# A minibinder on the strands of an Asgard tRNA-splicing endonuclease

The starting design is a 71-residue minibinder that lays two of its β-strands alongside strands of its target, a tRNA-splicing endonuclease from the Asgard group (possibly a single domain of it). Every structure and outcome here is a computed prediction, with no assay behind it.

Target sequence: MAPKYQAQLMGRRIIVWDIDQGTELYSNGFYGKPMGVRKPNLGDEFRDPCELSAFEALYLLEKKKLSIISEEGEKILKADFSKKCQDFYMNFDSKMNVFRYLRNFGYVVRPGLKFGVDFAVYTKGPGLEHSPYMIQIIEKDGKIDPIELVRAGRLATTVRKNFVIASTIKKKLHFFVFNRYKP

Starting binder: SLNIEITLTEEDDGTFVLTFTDVDTGDILLEIIINDDGSLEFRKELGTGVSVEISVEKDEDDNEFVEITFN

Predicted structure:
Amino acid sequence: MAPKYQAQLMGRRIIVWDIDQGTELYSNGFYGKPMGVRKPNLGDEFRDPCELSAFEALYLLEKKKLSIISEEGEKILKADFSKKCQDFYMNFDSKMNVFRYLRNFGYVVRPGLKFGVDFAVYTKGPGLEHSPYMIQIIEKDGKIDPIELVRAGRLATTVRKNFVIASTIKKKLHFFVFNRYKP
Amino acid sequence: SLNIEITLTEEDDGTFVLTFTDVDTGDILLEIIINDDGSLEFRKELGTGVSVEISVEKDEDDNEFVEITFN
């Protein structure tokens, strides 16, 4: 049985060109985001394809919901795509382990860049709640700077506590939840 | 307000230590040791004037959720 969705790997970007597929991916799990702003031809509606993160793409590939093709149109197998992600992104495997666990548990996992963290994690989804959990994965020899922690704490104070450090060391997930942390 | 720096370091024997340091005083408030089997050990620093409360829960796959409260 063919996967329901198809994306194309263009450089490091993972693009679902079919607008209906991208819409459904977002509606059924908050996967992806529209690619920038692209003006349609004269008379056309303004529409954008859906871009998936590498985490989202690999997860959906693992769930057999997504197929990924190369720029040349050749199918990219899960092992090959995973290897490309490991080569493209620093610390990909540790972050993917956290992403996969949270998505498997039923959380909506979104990019956390606007919060200064790796992931923003929702129980229901963006726009349906005000207070995501902000997850920062700490790596070997890693340090979380006081300024970043204060900024995260400030956001958590505004919308309640929601800052989490995650570790993947020793093939085990540890989540360190800061209750009542206030800078 | 309490400002905490968090670092993860590997020890010579391969264990990892997650260290929570008060930025203003330099005091180590908490160390969490991650053993080879993934189990955790906690070392609280006494006498810093900051109390630390820890609660641990596990999921069905033995992944650990550690709630940490600094008072």

The binder's first strand makes backbone hydrogen bonds with target Asp141, Gly142 and Ile144, and its sixth pairs with the target strand from Leu173 to Asn179. Hydrophobic binder side chains cover target Ile138, Ile165, Ile169, Phe176 and Phe178, while binder Glu5, Glu10 and Asp36 form salt bridges with target Lys143, Lys140 and Lys170, respectively. Each round mutates the baseline, meaning the best design so far, and is compared with it.

## The two ends of the binder

Round 1 changes Asn3 to Asp and Ile6 to Val, and the pair outperforms the starting design in silico. Val6 keeps the backbone bond to target Ile144 and the contacts with Ile165 and Phe178, despite being a carbon smaller. Asn3 only grazes target Val150, whereas Asp3 rests on Ile147, close to the like charges of Asp145 and Glu148. Binder Glu5 also loses its salt bridge. These contacts offer no obvious reason for the gain, and neither mutation can be credited alone. Both enter the baseline.

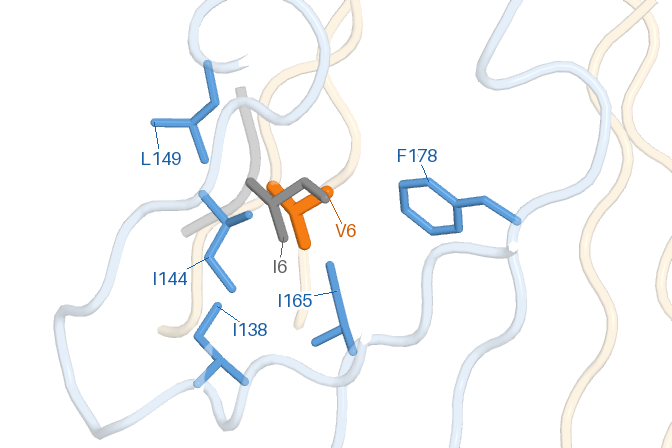
Ile6 to Val near target Ile144, Ile165 and Phe178, with the old side chain in gray, the new one in orange and target residues in blue. The close-ups each come from a single predicted structure, whose polar contacts are dashed; the discussion ignores those that don't recur across predictions.

In round 2, Val6 to Pro is strongly disfavored by the calculation. Proline still touches target Ile165 and reaches Leu149, but the backbone bond to Ile144 disappears and the binder shifts. Proline has no amide hydrogen to donate and fits poorly within a β-strand, so disrupted pairing is the likely cause. Val6 stays.

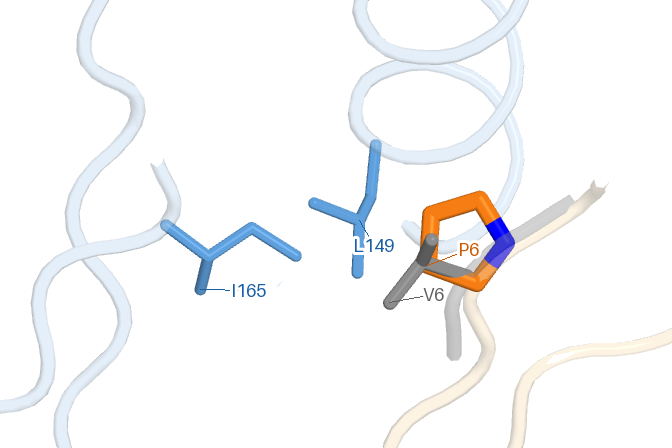
Val6 to Pro beside target Leu149 and Ile165, with the old binder overlaid on the new pose.

Round 3 takes Phe70 to Ile, at the end of the sixth strand, and the variant underperforms in silico. In this baseline Phe70 merely brushes target Arg180, and isoleucine makes similarly faint contact with Asn179 and Arg180. So small a difference does not explain the result. Phe70 is retained.

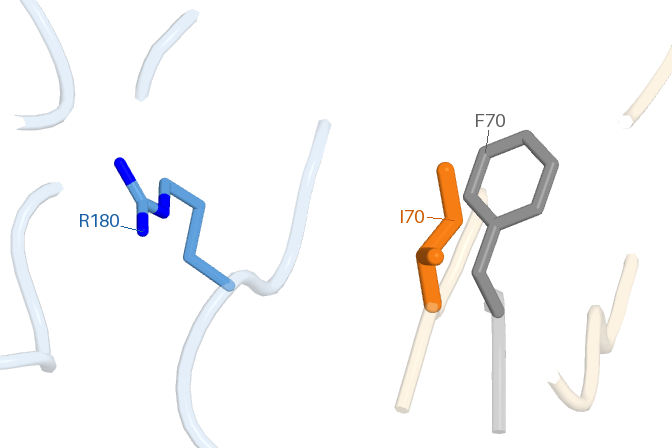
Phe70 to Ile next to target Arg180.

## The hydrophobic face and its lysine rim

Round 4 combines Leu8 to Arg with Leu18 to Val, and the calculation disfavors it heavily. Leu8 lies between target Ile138 and Ile169, alongside Glu139 and Lys140. Arginine keeps those neighbors and the strand pairing, and adds hydrogen bonds to Ser167 and the Thr168 backbone. On the binder's second strand, the shorter Val18 still meets target Phe176 but no longer reaches Ile138. The new bonds may not repay the cost of putting a charge among hydrophobic groups while thinning the packing nearby. Both leucines remain.

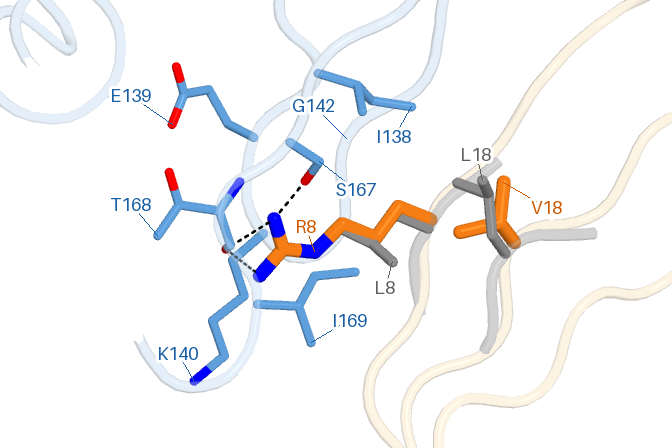
Leu8 to Arg and Leu18 to Val, with target Ile138, Lys140, Ser167, Thr168 and Ile169.

With Glu10 to Gln and Ile68 to Gln, round 5 underperforms badly in silico. The variant cannot be placed reliably on the target, so only the old contacts can guide us. Glu10 forms a salt bridge with target Lys140, which neutral glutamine cannot do. Ile68 sits against target Phe176, where a polar amide is probably a poor substitute. Either change could be responsible, and neither is kept.

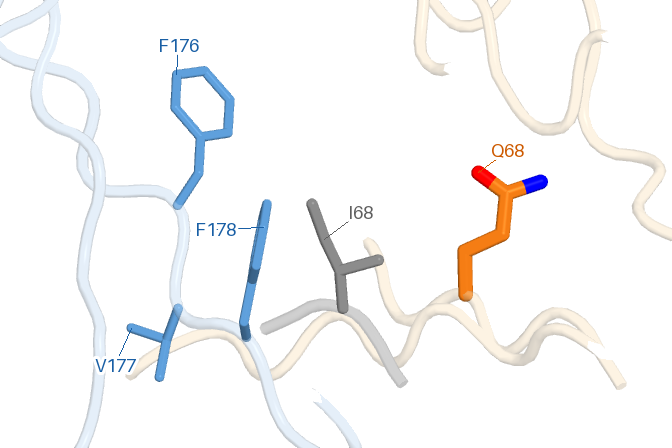
Ile68 to Gln near target Phe176, Val177 and Phe178, with the variant overlaid on the earlier design's pose.

Leu8 to Tyr and Asn35 to Tyr, in round 6, are together disfavored by the calculation. The binder moves: Tyr8 keeps target Ile138 and meets Leu155, but gives up Ile169 and the backbone bonds to Asp141 and Gly142. Position 35, on the third strand, only trades a glancing contact with target Lys170 for one with Ile169. The ring at position 8 may be too bulky for the leucine's place. The baseline stands.

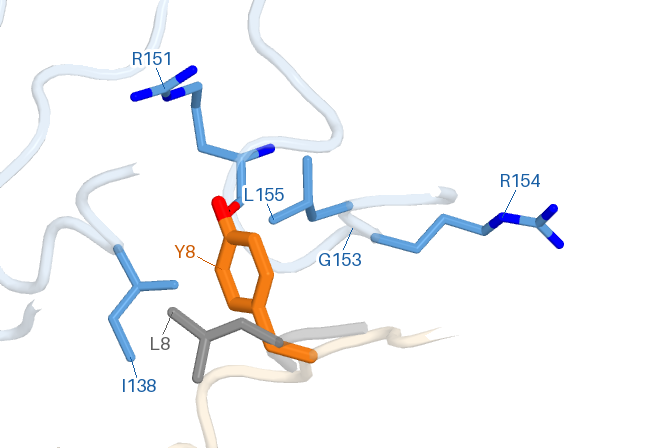
Leu8 to Tyr near target Ile138 and Leu155, with the old binder overlaid on the new pose.

Round 7 pairs Leu8 to Phe with Ile68 to Val, and underperforms by a wide margin in silico. Of the leucine's contacts, Phe8 retains only target Ile138, and the backbone bonds to Asp141 and Gly142 vanish again. Val68 preserves its pairing with target Val177 and Asn179 while exchanging Phe176 for Phe178. Seeing the same bonds lost with two aromatic residues suggests a problem of shape at position 8, although Val68 may contribute to the outcome. Neither mutation goes forward.

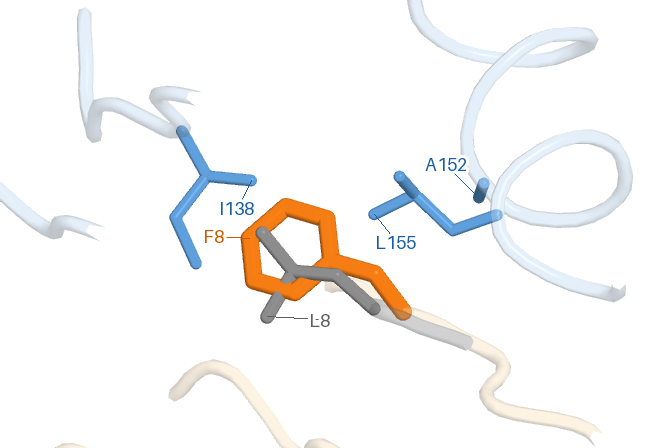
Leu8 to Phe near target Ile138, Ala152 and Leu155, with the old binder overlaid on the new pose.

In round 8 the single mutation Gly14 to Asp is sharply disfavored by the calculation. This residue opens the second strand, and its backbone bonds to target Lys170 both before and after the change. Aspartate gains no salt bridge with that lysine. The contacts leave the penalty unexplained, but the turn into this strand may need a backbone conformation that glycine adopts more easily. Gly14 stays.

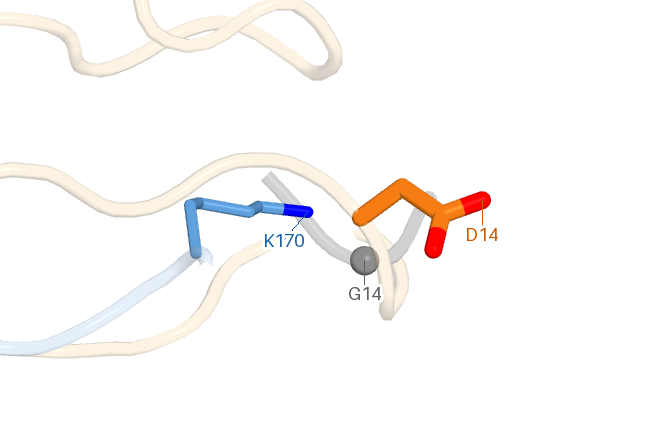
Gly14 to Asp beside target Lys170.

Round 9 brings Glu10 to Ile and Leu18 to Lys, a combination that greatly underperforms in silico. No dependable binding arrangement emerges. Isoleucine removes the charge that pairs with target Lys140, and lysine puts a charge where Leu18 meets target Ile138 and Phe176. Both are plausible liabilities, and this round cannot separate them. The baseline is unchanged.

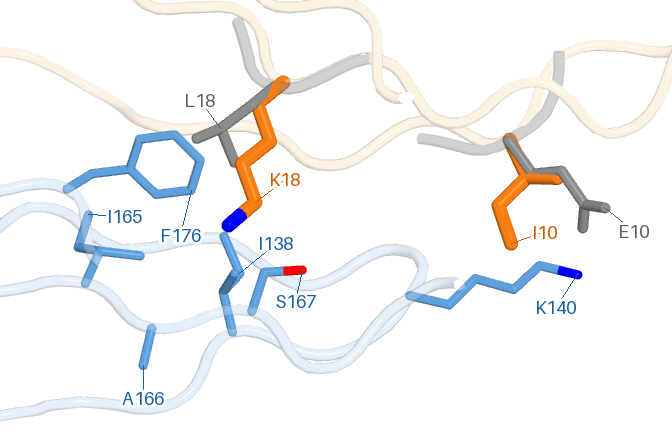
Leu18 to Lys and Glu10 to Ile near target Ile138, Lys140 and Phe176, with the variant overlaid on the earlier design's pose.

Round 10 tries Leu8 to Tyr with Ile34 to Asn, and the calculation strongly disfavors the pair. Once more the binder's placement is uncertain. Leu8 and Ile34, from the first and third strands, both contact target Ile169, so changing them together may strip that residue of close-fitting hydrophobic cover. Both mutations are dropped.

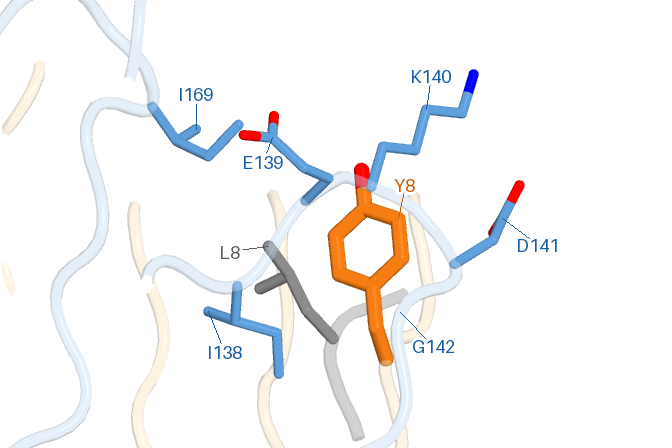
Leu8 to Tyr near target Ile138, Asp141, Gly142 and Ile169, with the variant overlaid on the earlier design's pose.

## Along the sixth strand

Glu67 to Thr, the only mutation in round 11, underperforms in silico. Glu67 hydrogen-bonds to target Asn179, whereas the shorter threonine only skims Val177 and Asn179. Threonine generally suits β-strands, but here the reach of glutamate seems to matter more. Glu67 is kept.

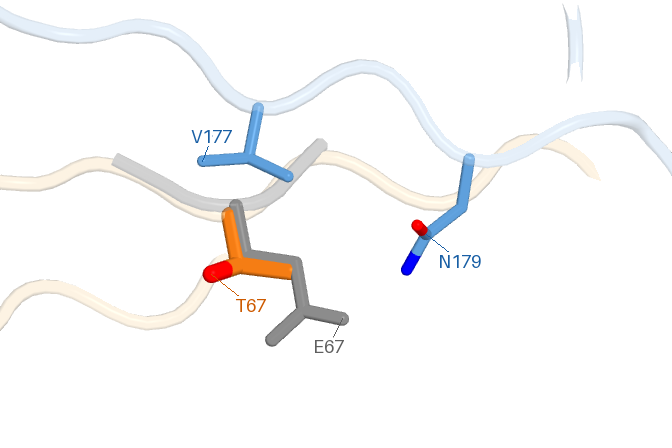
Glu67 to Thr beside target Val177 and Asn179.

Round 12 changes Ile4 to Arg and Ile68 to Met, and is disfavored by the calculation. Met68 keeps the strand pairing and target Phe176, and adds Phe178. On the first strand, Ile4 lightly touches target Ile144, Asp145 and Pro146, and arginine retains only the slight contact with Pro146. The contacts do not account for the decline, though both mutations remove a β-branched residue that may steady its strand. Neither is adopted.

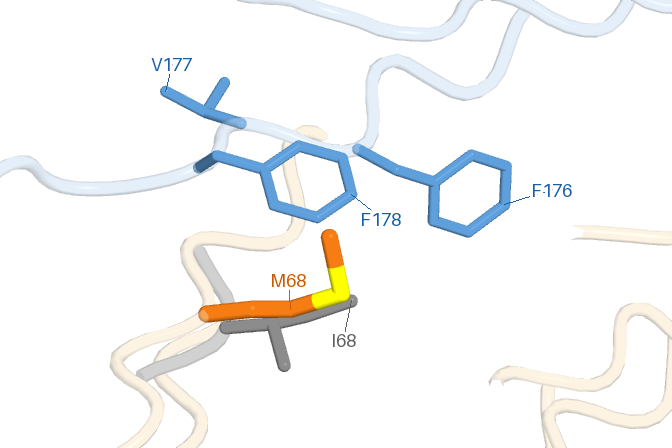
Ile68 to Met near target Phe176, Val177 and Phe178.

In round 13, Phe20 to His with Phe65 to His underperforms severely in silico. The prediction settles on no trustworthy complex. In the baseline, Phe20 on the second strand meets target Phe178, and Phe65 lies against target Tyr101 and Phe175. Histidine is smaller and more polar, and probably serves one or both of these aromatic patches poorly. The phenylalanines remain.

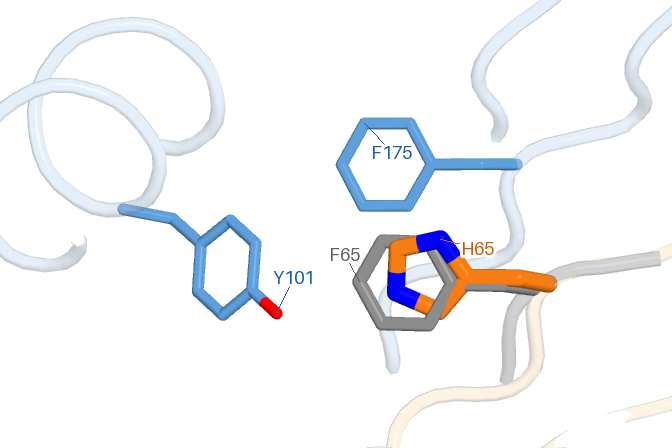
Phe65 to His near target Tyr101 and Phe175.

Round 14 takes Glu64 to Val, which is favored by the calculation. Like the glutamate, valine makes backbone bonds with target Leu173 and Phe175 and rests against His174. Elsewhere, binder Ile4 gains contact with target Leu149, Val23 with Pro146, and the Asp61 backbone bonds to Lys172, while Asp3 eases off Ile147. Since the partners of position 64 are unchanged, valine may help by stabilizing the strand conformation and offering His174 a nonpolar surface. Val64 joins the baseline.

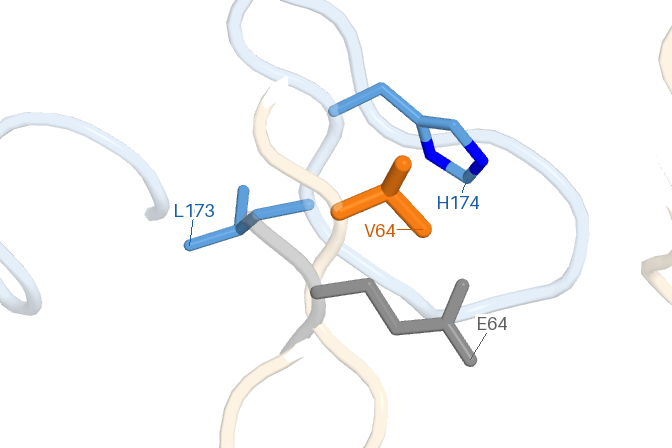
Glu64 to Val beside target Leu173 and His174.

## The N-terminus and the target helix

Round 15 introduces Asp3 to Lys and Ile4 to Leu, and the variant outperforms the baseline in silico. Asp3 by now has only marginal contact with target Ile147 and Glu148, while Lys3 lies against Val150. A positive charge may suit this acidic neighborhood better, though no salt bridge forms. Leu4 loses the isoleucine's backbone bond to target Ile147, keeps Leu149 and adds Tyr181, to which the binder's Leu2 backbone now also bonds. Binder Ile68 loses target Phe176, and Asn71 loses Tyr181. The gain belongs to the pair, and both mutations are carried forward.

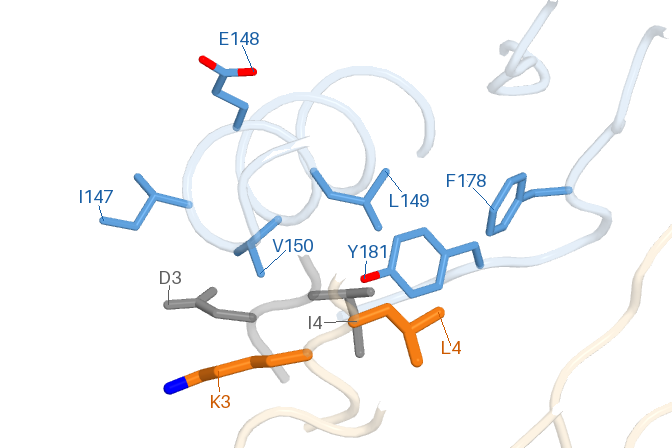
Ile4 to Leu and Asp3 to Lys near target Glu148, Leu149, Val150 and Tyr181.

Val6 to Ile and Thr69 to Glu make up round 16, which the calculation disfavors by a large margin. Ile6 keeps the backbone bond to target Ile144 and the contact with Ile165, and adds packing against Ile144 and Phe178. Glu69 meets target Asn179 more fully than threonine does. However, binder Leu2 and Leu4 both lose Tyr181, and Glu5 loses the salt bridge it has regained with Lys143. Extra bulk at position 6 may displace the N-terminus, which would fit round 1, but neither round isolates it. Both mutations are discarded.

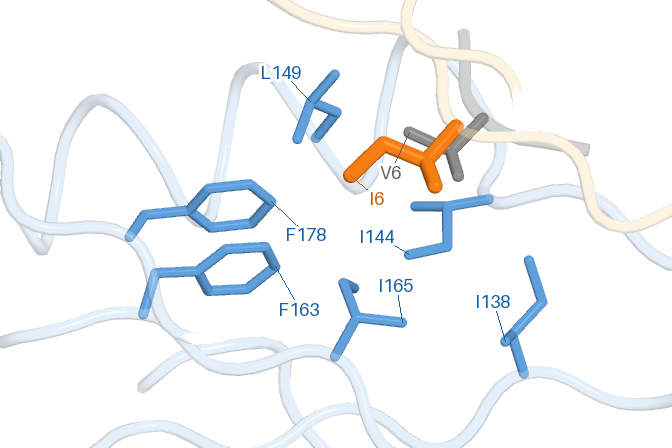
Val6 to Ile near target Ile144, Leu149, Ile165 and Phe178.

## The complex as a whole

The best design is the one from round 15. It differs from the start by Asn3 to Lys, Ile4 to Leu, Ile6 to Val and Glu64 to Val. It far outperforms the starting design in silico, and its interface is predicted with confidence.

Final binder: SLKLEVTLTEEDDGTFVLTFTDVDTGDILLEIIINDDGSLEFRKELGTGVSVEISVEKDEDDNVFVEITFN

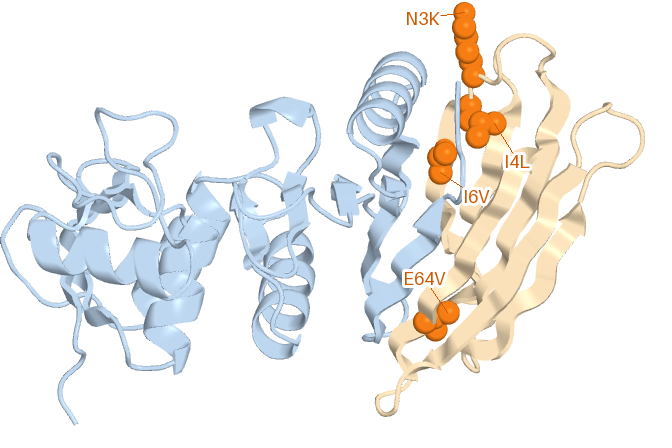
The whole final complex, with the target in pale blue, the binder in pale orange and side chains that differ from the start as orange spheres.

The predictions favor a binder that pairs with both target strands, through positions 6 and 8 on one side and 64, 66 and 68 on the other. Valine suits position 64 and appears to suit 6. Between the strands, they favor aliphatic side chains: Leu8 and Ile34 for target Ile169, with Leu8 also covering Ile138, and Leu18 for Phe176. Binder Phe20 and Phe70 meet target Phe178, and Phe65 meets Tyr101 and Phe175.

At the rim, the favored design keeps Glu10 opposite target Lys140, Gly14 beside Lys170 and Glu67 within reach of Asn179, while Lys3 and Leu4 settle against target Val150, Leu149 and Tyr181. The clearest things to avoid are proline at binder position 6 and aspartate at 14, with smaller penalties for threonine at 67 and isoleucine at 70. From paired mutations only, the predictions also argue against aromatic or charged residues at 8, polar replacements on the hydrophobic face, and removing the negative charge at 10.